# Side-chain replacements in a minibinder for YciE

The target, ferritin-like metal-binding protein YciE: MAHSLHSINSILTIVKAYEIYQNIDPTLIQDMFQWMRDEERDLYKTTVATLAQDRKLRPVFVTKKSVPEQIAWLHKTLKLKSCDMIGEHLFQVYFMKGQEKMLVSFCDSMGIEHDGKGSVDGELPETLDADKLKAAVDKLIEENGEKLTALYLSVFNLQTESGWDSLTELLEKDERIAIA

The starting binder, 63 residues long: SSKKQKKILLDAIEIGIKSTKAQQKEILKELGKISPALALLFKFGYENGMTDDELSAFASSID

Predicted structure:
């Protein structure tokens, strides 16, 4: 009983960052790392160093590669469960600094209070209204396309330990935002 | 990285040693506002059980 309930809850309610990396369109990860190289270069270097250290490699093993090969190696490595913390940090930075307009648009559509830049200083709502969510998702798709919206919503759903039921259901049912 | 960012990291490590887990969470929040790279270094060192000297040396090697 306890094992079964725990396993069911883990499968149905938690998506981890490393699982997103395993399933997302790789062009989105290429775009994220290109943005990072251009706009957050210190974070890019630190990511290389920490992932290399985790794999017991010197950073030069990665940096000697061409940029496309570096990004492919980083993406492959972020699919590992042991790299979940690093991978989640990168997504959070990417959306907060690189995709601010998406955060603001979604927060405003959902009536979520934020600092004007999509950063929520207070508590996130315990539930997300399903009708507002559907409308907000339609707007995000119109403004940003299906693939980036799928990534954003998957990352947003990581902000609670179990995710939001309405968002989890939408991510499972709406083929426009399926990451798999 | 800049001399200023290295000082910020070393100051955060020193404060973090004396801090509760709740206080460390606040340090990470403030580090992230200054530099996402510094916040990652702090999280990485903590998760991997690095000493403050080890983390400081690791961070310096990235420069």

The site is mostly helical, with target residues Glu40 to Gln53 along one side and target Met85 to Lys97 along the other. The binder's third helix lays Pro36, Ala37, Leu40, Leu41, Lys43, Phe44 and Glu47 against it, joined by Phe58 in the fourth helix and Ile62 in the tail.

None of these binders has been made or tested, and every structure and outcome is computed. Each variant derives from the incumbent, the best design so far, which stays in place unless beaten. Residues belong to the binder unless marked as the target's.

## 1. p.Pro36Trp/p.Ala39Ser/p.Glu47Tyr/p.Phe58Ser

Does predicted binding rise after these replacements? No, it falls sharply.

In the incumbent, Pro36 nestles against target Glu40, Leu43, Val93 and Lys97, Ala39 grazes target His89, Glu47 meets target Met85, and Phe58 lies over target Thr50 and its neighbours. The variant cannot be placed reliably on the target, so its contacts are unknown, and no single replacement can be blamed.

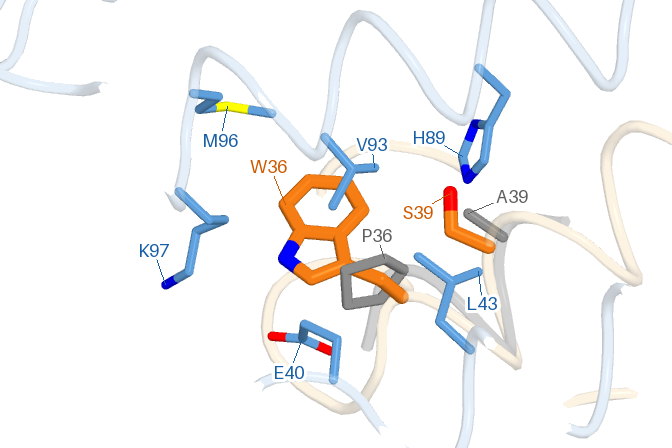
The replacements p.Pro36Trp/p.Ala39Ser near target Glu40, Leu43, His89 and Val93, with old side chains gray, new ones orange and target residues blue. Here and below, any dashes link polar atoms that lie close in one sampled model; the text counts only contacts that most of the models share.

## 2. p.Phe58Gln

Would this variant bind less well than the incumbent? Yes, it is predicted to bind far less well.

Phe58 rests its ring on target Ala49, Thr50 and Gln53. With polar glutamine in its place, no dependable binding arrangement emerges. Since nothing else changes, the broad nonpolar ring probably helps anchor the fourth helix.

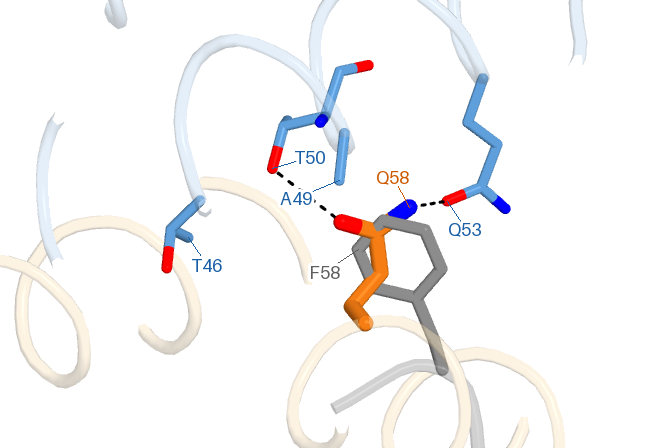
The replacement p.Phe58Gln beside target Thr46, Ala49, Thr50 and Gln53.

## 3. p.Tyr46Ile

Would this variant outcompete the incumbent for the target? Yes, the prediction suggests it would, and Ile46 is carried forward.

Neither the aromatic tyrosine nor the smaller, branched isoleucine makes a lasting target contact from this third-helix position. Elsewhere, Leu40 gains contact with target Thr47, and Lys43 loses its hydrogen bond to target His89. The contacts do not clearly explain the gain, which may be indirect.

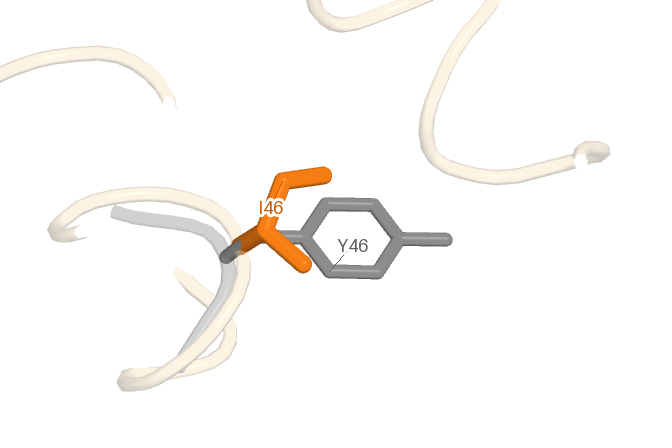
The replacement p.Tyr46Ile, with no target residue near enough to draw.

## 4. p.Leu40Glu/p.Glu47Phe/p.Asp63Tyr

Which binds more strongly, this variant or the incumbent? The incumbent, by a wide predicted margin.

Leu40 sits among target Leu43, Thr46, Thr47, Ile86 and His89. Glu47 touches target Met85, and the terminal Asp63 forms a salt bridge with target Lys45. The variant has no trustworthy fit. Burying a charge at position 40 is a likely cost, though removing the salt bridge or changing position 47 may also matter.

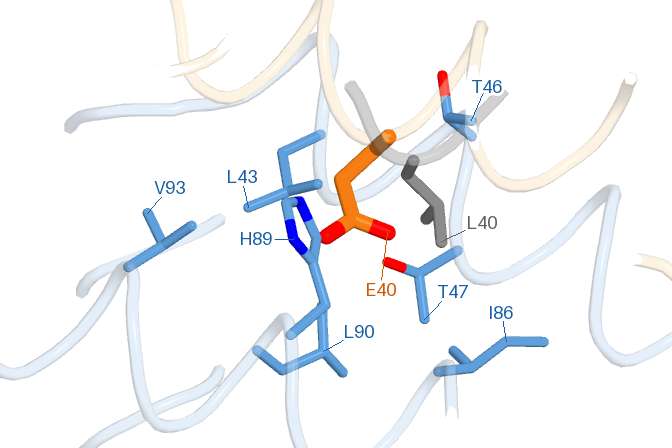
The replacement p.Leu40Glu, overlaid on the earlier design's pose, among target Leu43, Thr46, Thr47, Ile86 and His89.

## 5. p.Pro36Leu/p.Ala39Gln/p.Phe58Tyr/p.Ile62Val

Do these replacements raise binding? No, computed binding drops steeply.

Pro36 loses its rigid ring, and the small Ala39 beside target His89 grows. Phe58 gains a hydroxyl, while Ile62, which lies on target Lys45, Thr46 and Ala49, shortens. The variant's position on the target is uncertain. Disturbing both the third helix and the C-terminal contacts may be too much, but the effects cannot be separated.

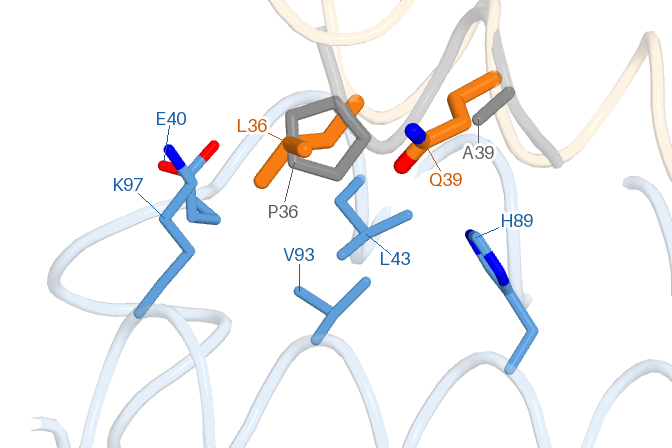
The replacements p.Pro36Leu/p.Ala39Gln near target Glu40, Leu43, His89, Val93 and Lys97.

## 6. p.Ala37Tyr/p.Ala39Ser/p.Ile62Phe

Would this variant hold the target less well than the incumbent? Yes, much less well in the prediction.

Ala37 lies against target Asp42, Ala39 brushes target His89, and Ile62 covers target Lys45, Thr46 and Ala49. Aromatic rings at positions 37 and 62 may crowd that target helix, although no reliable complex is available to show it.

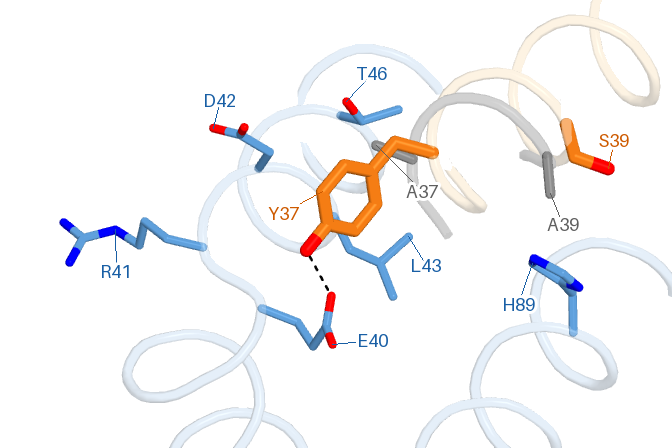
The replacements p.Ala37Tyr/p.Ala39Ser near target Asp42, Leu43, Thr46 and His89.

## 7. p.Ser1Met/p.Lys43Ala/p.Asp52Val

Would this variant beat the incumbent in competition for the target? Yes, it is expected to, and all three replacements carry forward.

Lys43 touches target Met85, whereas the small, nonpolar Ala43 meets both target Met85 and Ile86. Positions 1 and 52 make no persistent contact before or after. In the second helix, Lys25 gains a salt bridge with target Glu88, and Lys29 a hydrogen bond to the backbone of target Val120. These gains may outweigh some lost packing at Pro36 and Ile62 and the approach of Lys21 to the like-charged target Lys16, but no replacement earns the credit alone.

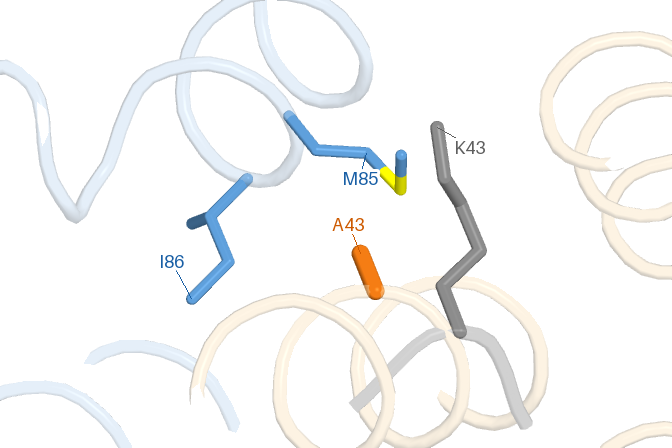
The replacement p.Lys43Ala beside target Met85 and Ile86.

## 8. p.Pro36Tyr/p.Leu40Trp/p.Phe44Met

How does this variant rank against the incumbent? The incumbent is modelled as far stronger.

Tyr36 lacks proline's backbone hydrogen bond to target His89 and its contact with target Val93. Trp40 keeps much of leucine's packing and hydrogen-bonds to target Thr47, while Met44 trades target Gln53 for target Asp54. Leu41 also leaves target Thr46. The bulkier residues plausibly change how the helix sits, so plentiful contact need not mean a good fit.

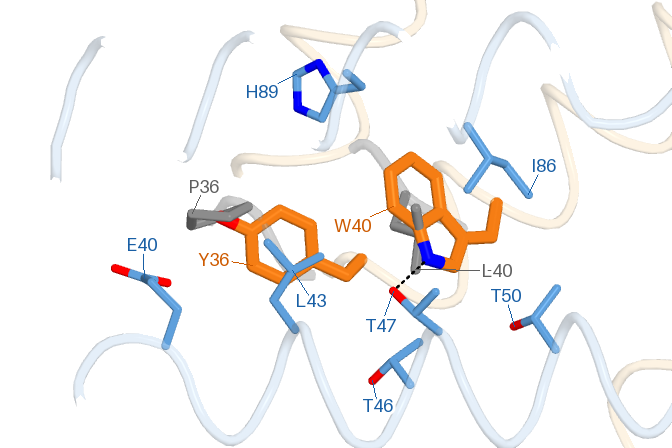
The replacements p.Pro36Tyr/p.Leu40Trp among target Leu43, Thr46, Thr47, Ile86 and His89.

## 9. p.Glu14Lys/p.Ile46Val/p.Glu47Gln

Does binding rise with these replacements? No, it is predicted to stay about level, and the incumbent remains.

In the incumbent, Glu47 hydrogen-bonds to the backbone of target Asp84, Met85 and Ile86. Gln47, neutral but equally long, bonds to the backbone of target Ser82, Met85 and Ile86, suggesting that the charge is dispensable. Ile46 now touches target Met85, as does Val46, and position 14 has no steady contact either way.

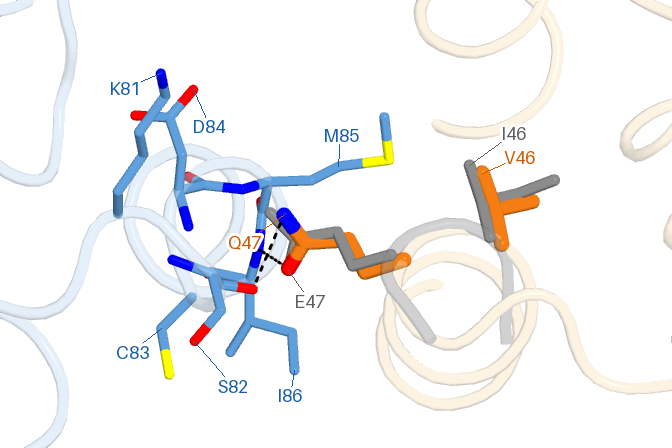
The replacements p.Ile46Val/p.Glu47Gln beside target residues Lys81 to Ile86.

## 10. p.Lys25Glu/p.Lys29Arg/p.Glu47Asp

Would this variant bind more weakly than the incumbent? Yes, the predicted loss is large.

Glu25 puts a negative charge beside target Glu88, where lysine forms a salt bridge. Arg29 loses the hydrogen bond to target Val120. The shorter Asp47 keeps bonds to the backbone of target Met85 and Ile86 but not target Asp84. Repulsion and lost hydrogen bonds could both contribute.

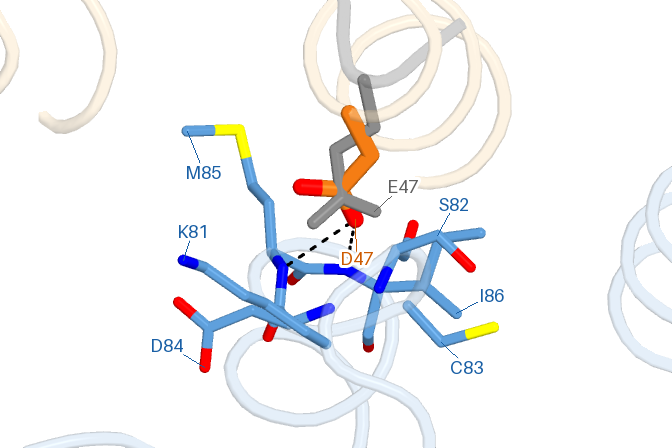
The replacement p.Glu47Asp beside target residues Lys81 to Ile86.

## 11. p.Gln5Ile/p.Ala39Leu/p.Glu47Lys

Would this variant outcompete the incumbent? No, it is expected to lose heavily.

Lys47 forms a salt bridge with target Asp54 and bonds to the backbone of target Ser82, but gives up glutamate's bonds to target Asp84, Met85 and Ile86. Leu39 presses more fully on target His89 than alanine does, and position 5 stays out of contact. Lys25 and Lys29 also lose their polar links, so the new interactions apparently fail to repay the losses.

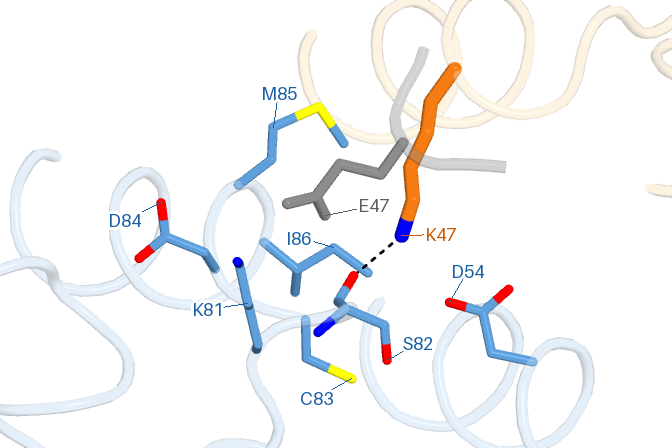
The replacement p.Glu47Lys near target Asp54, Ser82, Asp84, Met85 and Ile86.

## 12. p.Gln24Val/p.Lys25Gln/p.Lys33Leu/p.Phe44Val

Which holds the target more strongly, variant or incumbent? The prediction favors the incumbent.

Phe44 spans target Thr50, Gln53 and Ile86, while the shorter Val44 misses target Gln53. Replacing Lys25 and Lys33 removes salt bridges to target Glu88 and Asp121, respectively, and Val24 loses a faint contact with target Met85. The binder shifts on the target, perhaps because both packing and charge pairing are reduced.

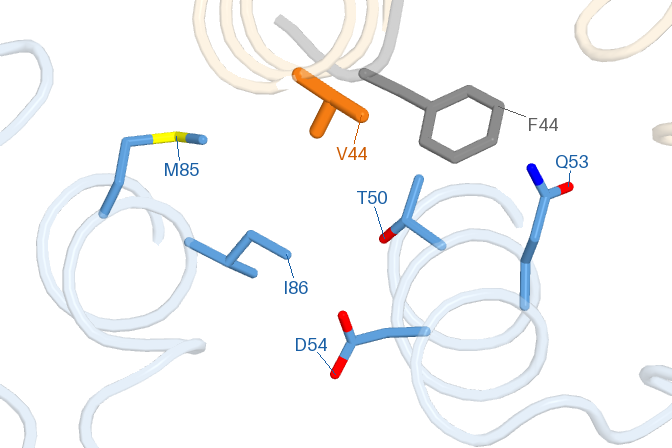
The replacement p.Phe44Val among target Thr50, Gln53, Asp54, Met85 and Ile86.

## 13. p.Ile13Tyr/p.Leu28Ala/p.Ala43Lys/p.Ser60Asp

Does binding increase after these replacements? Yes, computed binding rises, and this variant becomes the incumbent.

The restored Lys43 keeps contact with target Met85, leaves target Ile86 and hydrogen-bonds to target His89. Leu28 touches that histidine but Ala28 does not, which may make room for the lysine. Lys29 swaps its bond to target Val120 for a salt bridge with target Asp121, while Lys25 loses target Glu88. Positions 13 and 60 make no stable contact. Since both directions of exchange at position 43 occur in improved variants, its preference may depend on its neighbours.

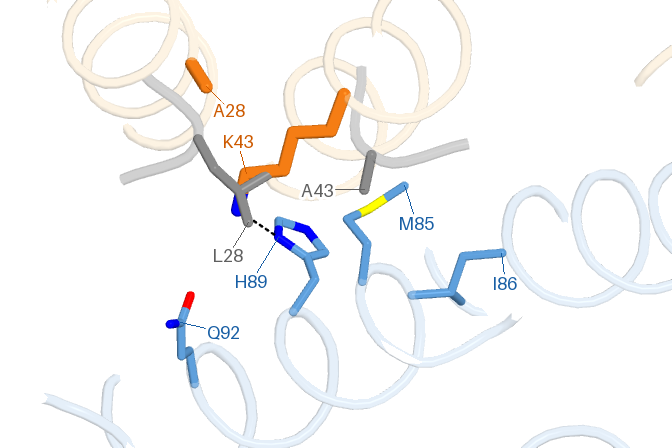
The replacements p.Leu28Ala/p.Ala43Lys near target Met85, Ile86, His89 and Gln92.

## 14. p.Pro36Leu/p.Leu41Phe/p.Lys43Tyr

Would this variant bind less well than the incumbent? Yes, far less well as modelled.

Leu36 keeps proline's contacts and adds target Lys97, and Phe41 meets target Thr46 as leucine does. Tyr43 leans on target Met85 and His89 without lysine's hydrogen bond. Ala37 loses target Asp42, and Ile62 loses target Lys45 and Thr46. Added bulk may unsettle the fit, but the contacts only partly explain so large a fall.

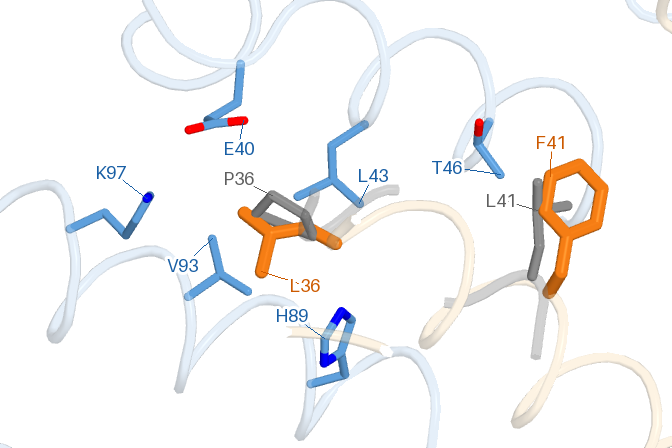
The replacements p.Pro36Leu/p.Leu41Phe near target Glu40, Leu43, Thr46, His89 and Val93.

## 15. p.Ala37Tyr/p.Leu40Asn/p.Lys43Trp/p.Phe44Glu

Would this variant win the target from the incumbent? No, it is predicted to lose by a wide margin.

Asn40 hydrogen-bonds to target Thr47 and Thr50 but abandons leucine's packing against target Met85, Ile86 and His89. Glu44 brings a like charge near target Asp54, and Trp43 drops the bond to target His89. Tyr37 extends to target Leu43 and Thr46. New polar bonds seem a poor substitute for nonpolar packing at the centre.

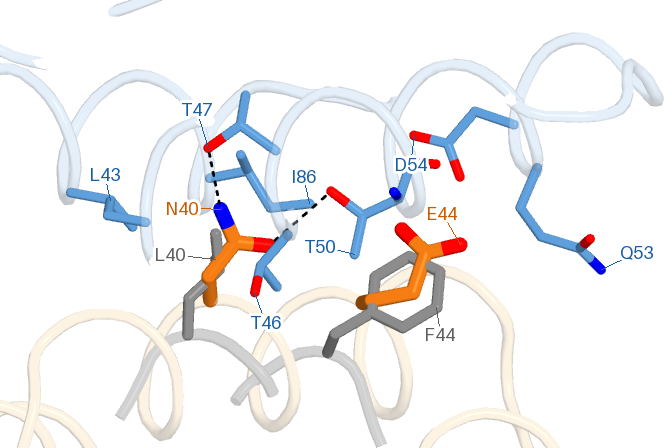
The replacements p.Leu40Asn/p.Phe44Glu among target Leu43, Thr47, Thr50, Asp54 and Ile86.

## 16. p.Ala39Lys/p.Leu40Phe/p.Phe44Leu

Which is the stronger binder, this variant or the incumbent? The incumbent, and the computed gap is large.

Phe40 reaches target Thr50 but loses target Met85, and Leu44 retains only target Thr50. Lys39 settles against target His89, while Lys43 loses its hold on target Met85 and His89. Leucine and phenylalanine merely trade places, so shape probably matters as well as hydrophobicity, though Lys39 may share the blame.

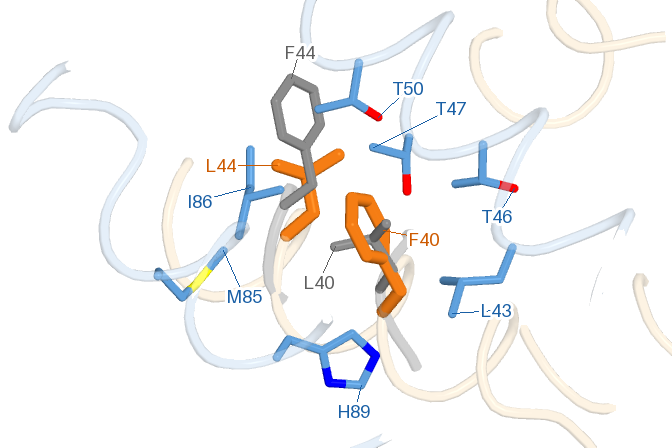
The replacements p.Leu40Phe/p.Phe44Leu among target Leu43, Thr50, Met85, Ile86 and His89.

## 17. p.Phe58Lys

Does this replacement raise binding? No, predicted binding falls.

Lys58 hydrogen-bonds to target Thr50 and Gln53 and still lies against that threonine, but loses the ring's packing on target Ala49 and Gln53. Leu40, Phe44 and Ile62 also shed contacts. As with glutamine, a flexible polar side chain seems unable to stand in for the flat aromatic surface.

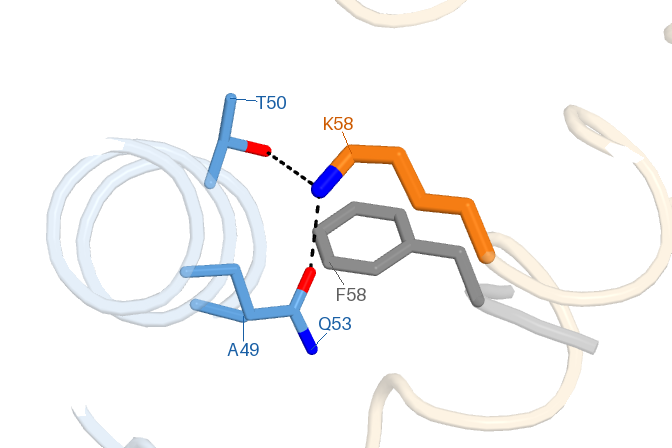
The replacement p.Phe58Lys beside target Ala49, Thr50 and Gln53.

## What does this target want from a binder?

The best design is variant 13, predicted to bind far better than the start. It differs from the start by p.Ser1Met/p.Ile13Tyr/p.Leu28Ala/p.Tyr46Ile/p.Asp52Val/p.Ser60Asp.

Its sequence: MSKKQKKILLDAYEIGIKSTKAQQKEIAKELGKISPALALLFKFGIENGMTVDELSAFADSID

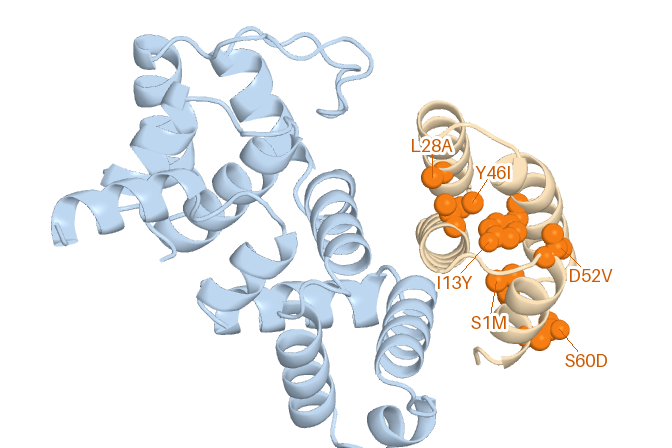
The final complex, with the target pale blue, the binder pale orange and side chains that differ from the start as orange spheres.

The interface is modelled with confidence, yet none of the changed residues contacts the target steadily, so any benefit they bring is presumably indirect.

The predictions favor a closely fitted nonpolar core. It has Pro36 against target Leu43 and Val93, Leu40 between target Leu43 and Ile86, and aromatic Phe44 and Phe58 around target Thr50 and Gln53. Small Ala37 and aliphatic Leu41 and Ile62 complete the surface. The evidence is clearest for Phe58, the only one of these replaced on its own.

At the rim, the predictions favor glutamate or glutamine at position 47, a lysine at 43 that can bond to target His89 (or alanine, in a different setting), and second-helix lysines near target Glu88 or Asp121. They disfavor variants that put polar residues at positions 40, 44 or 58, add bulk at 36, 37 or 39 to 41, shrink Phe44, or place negative charge beside target Asp54 or Glu88.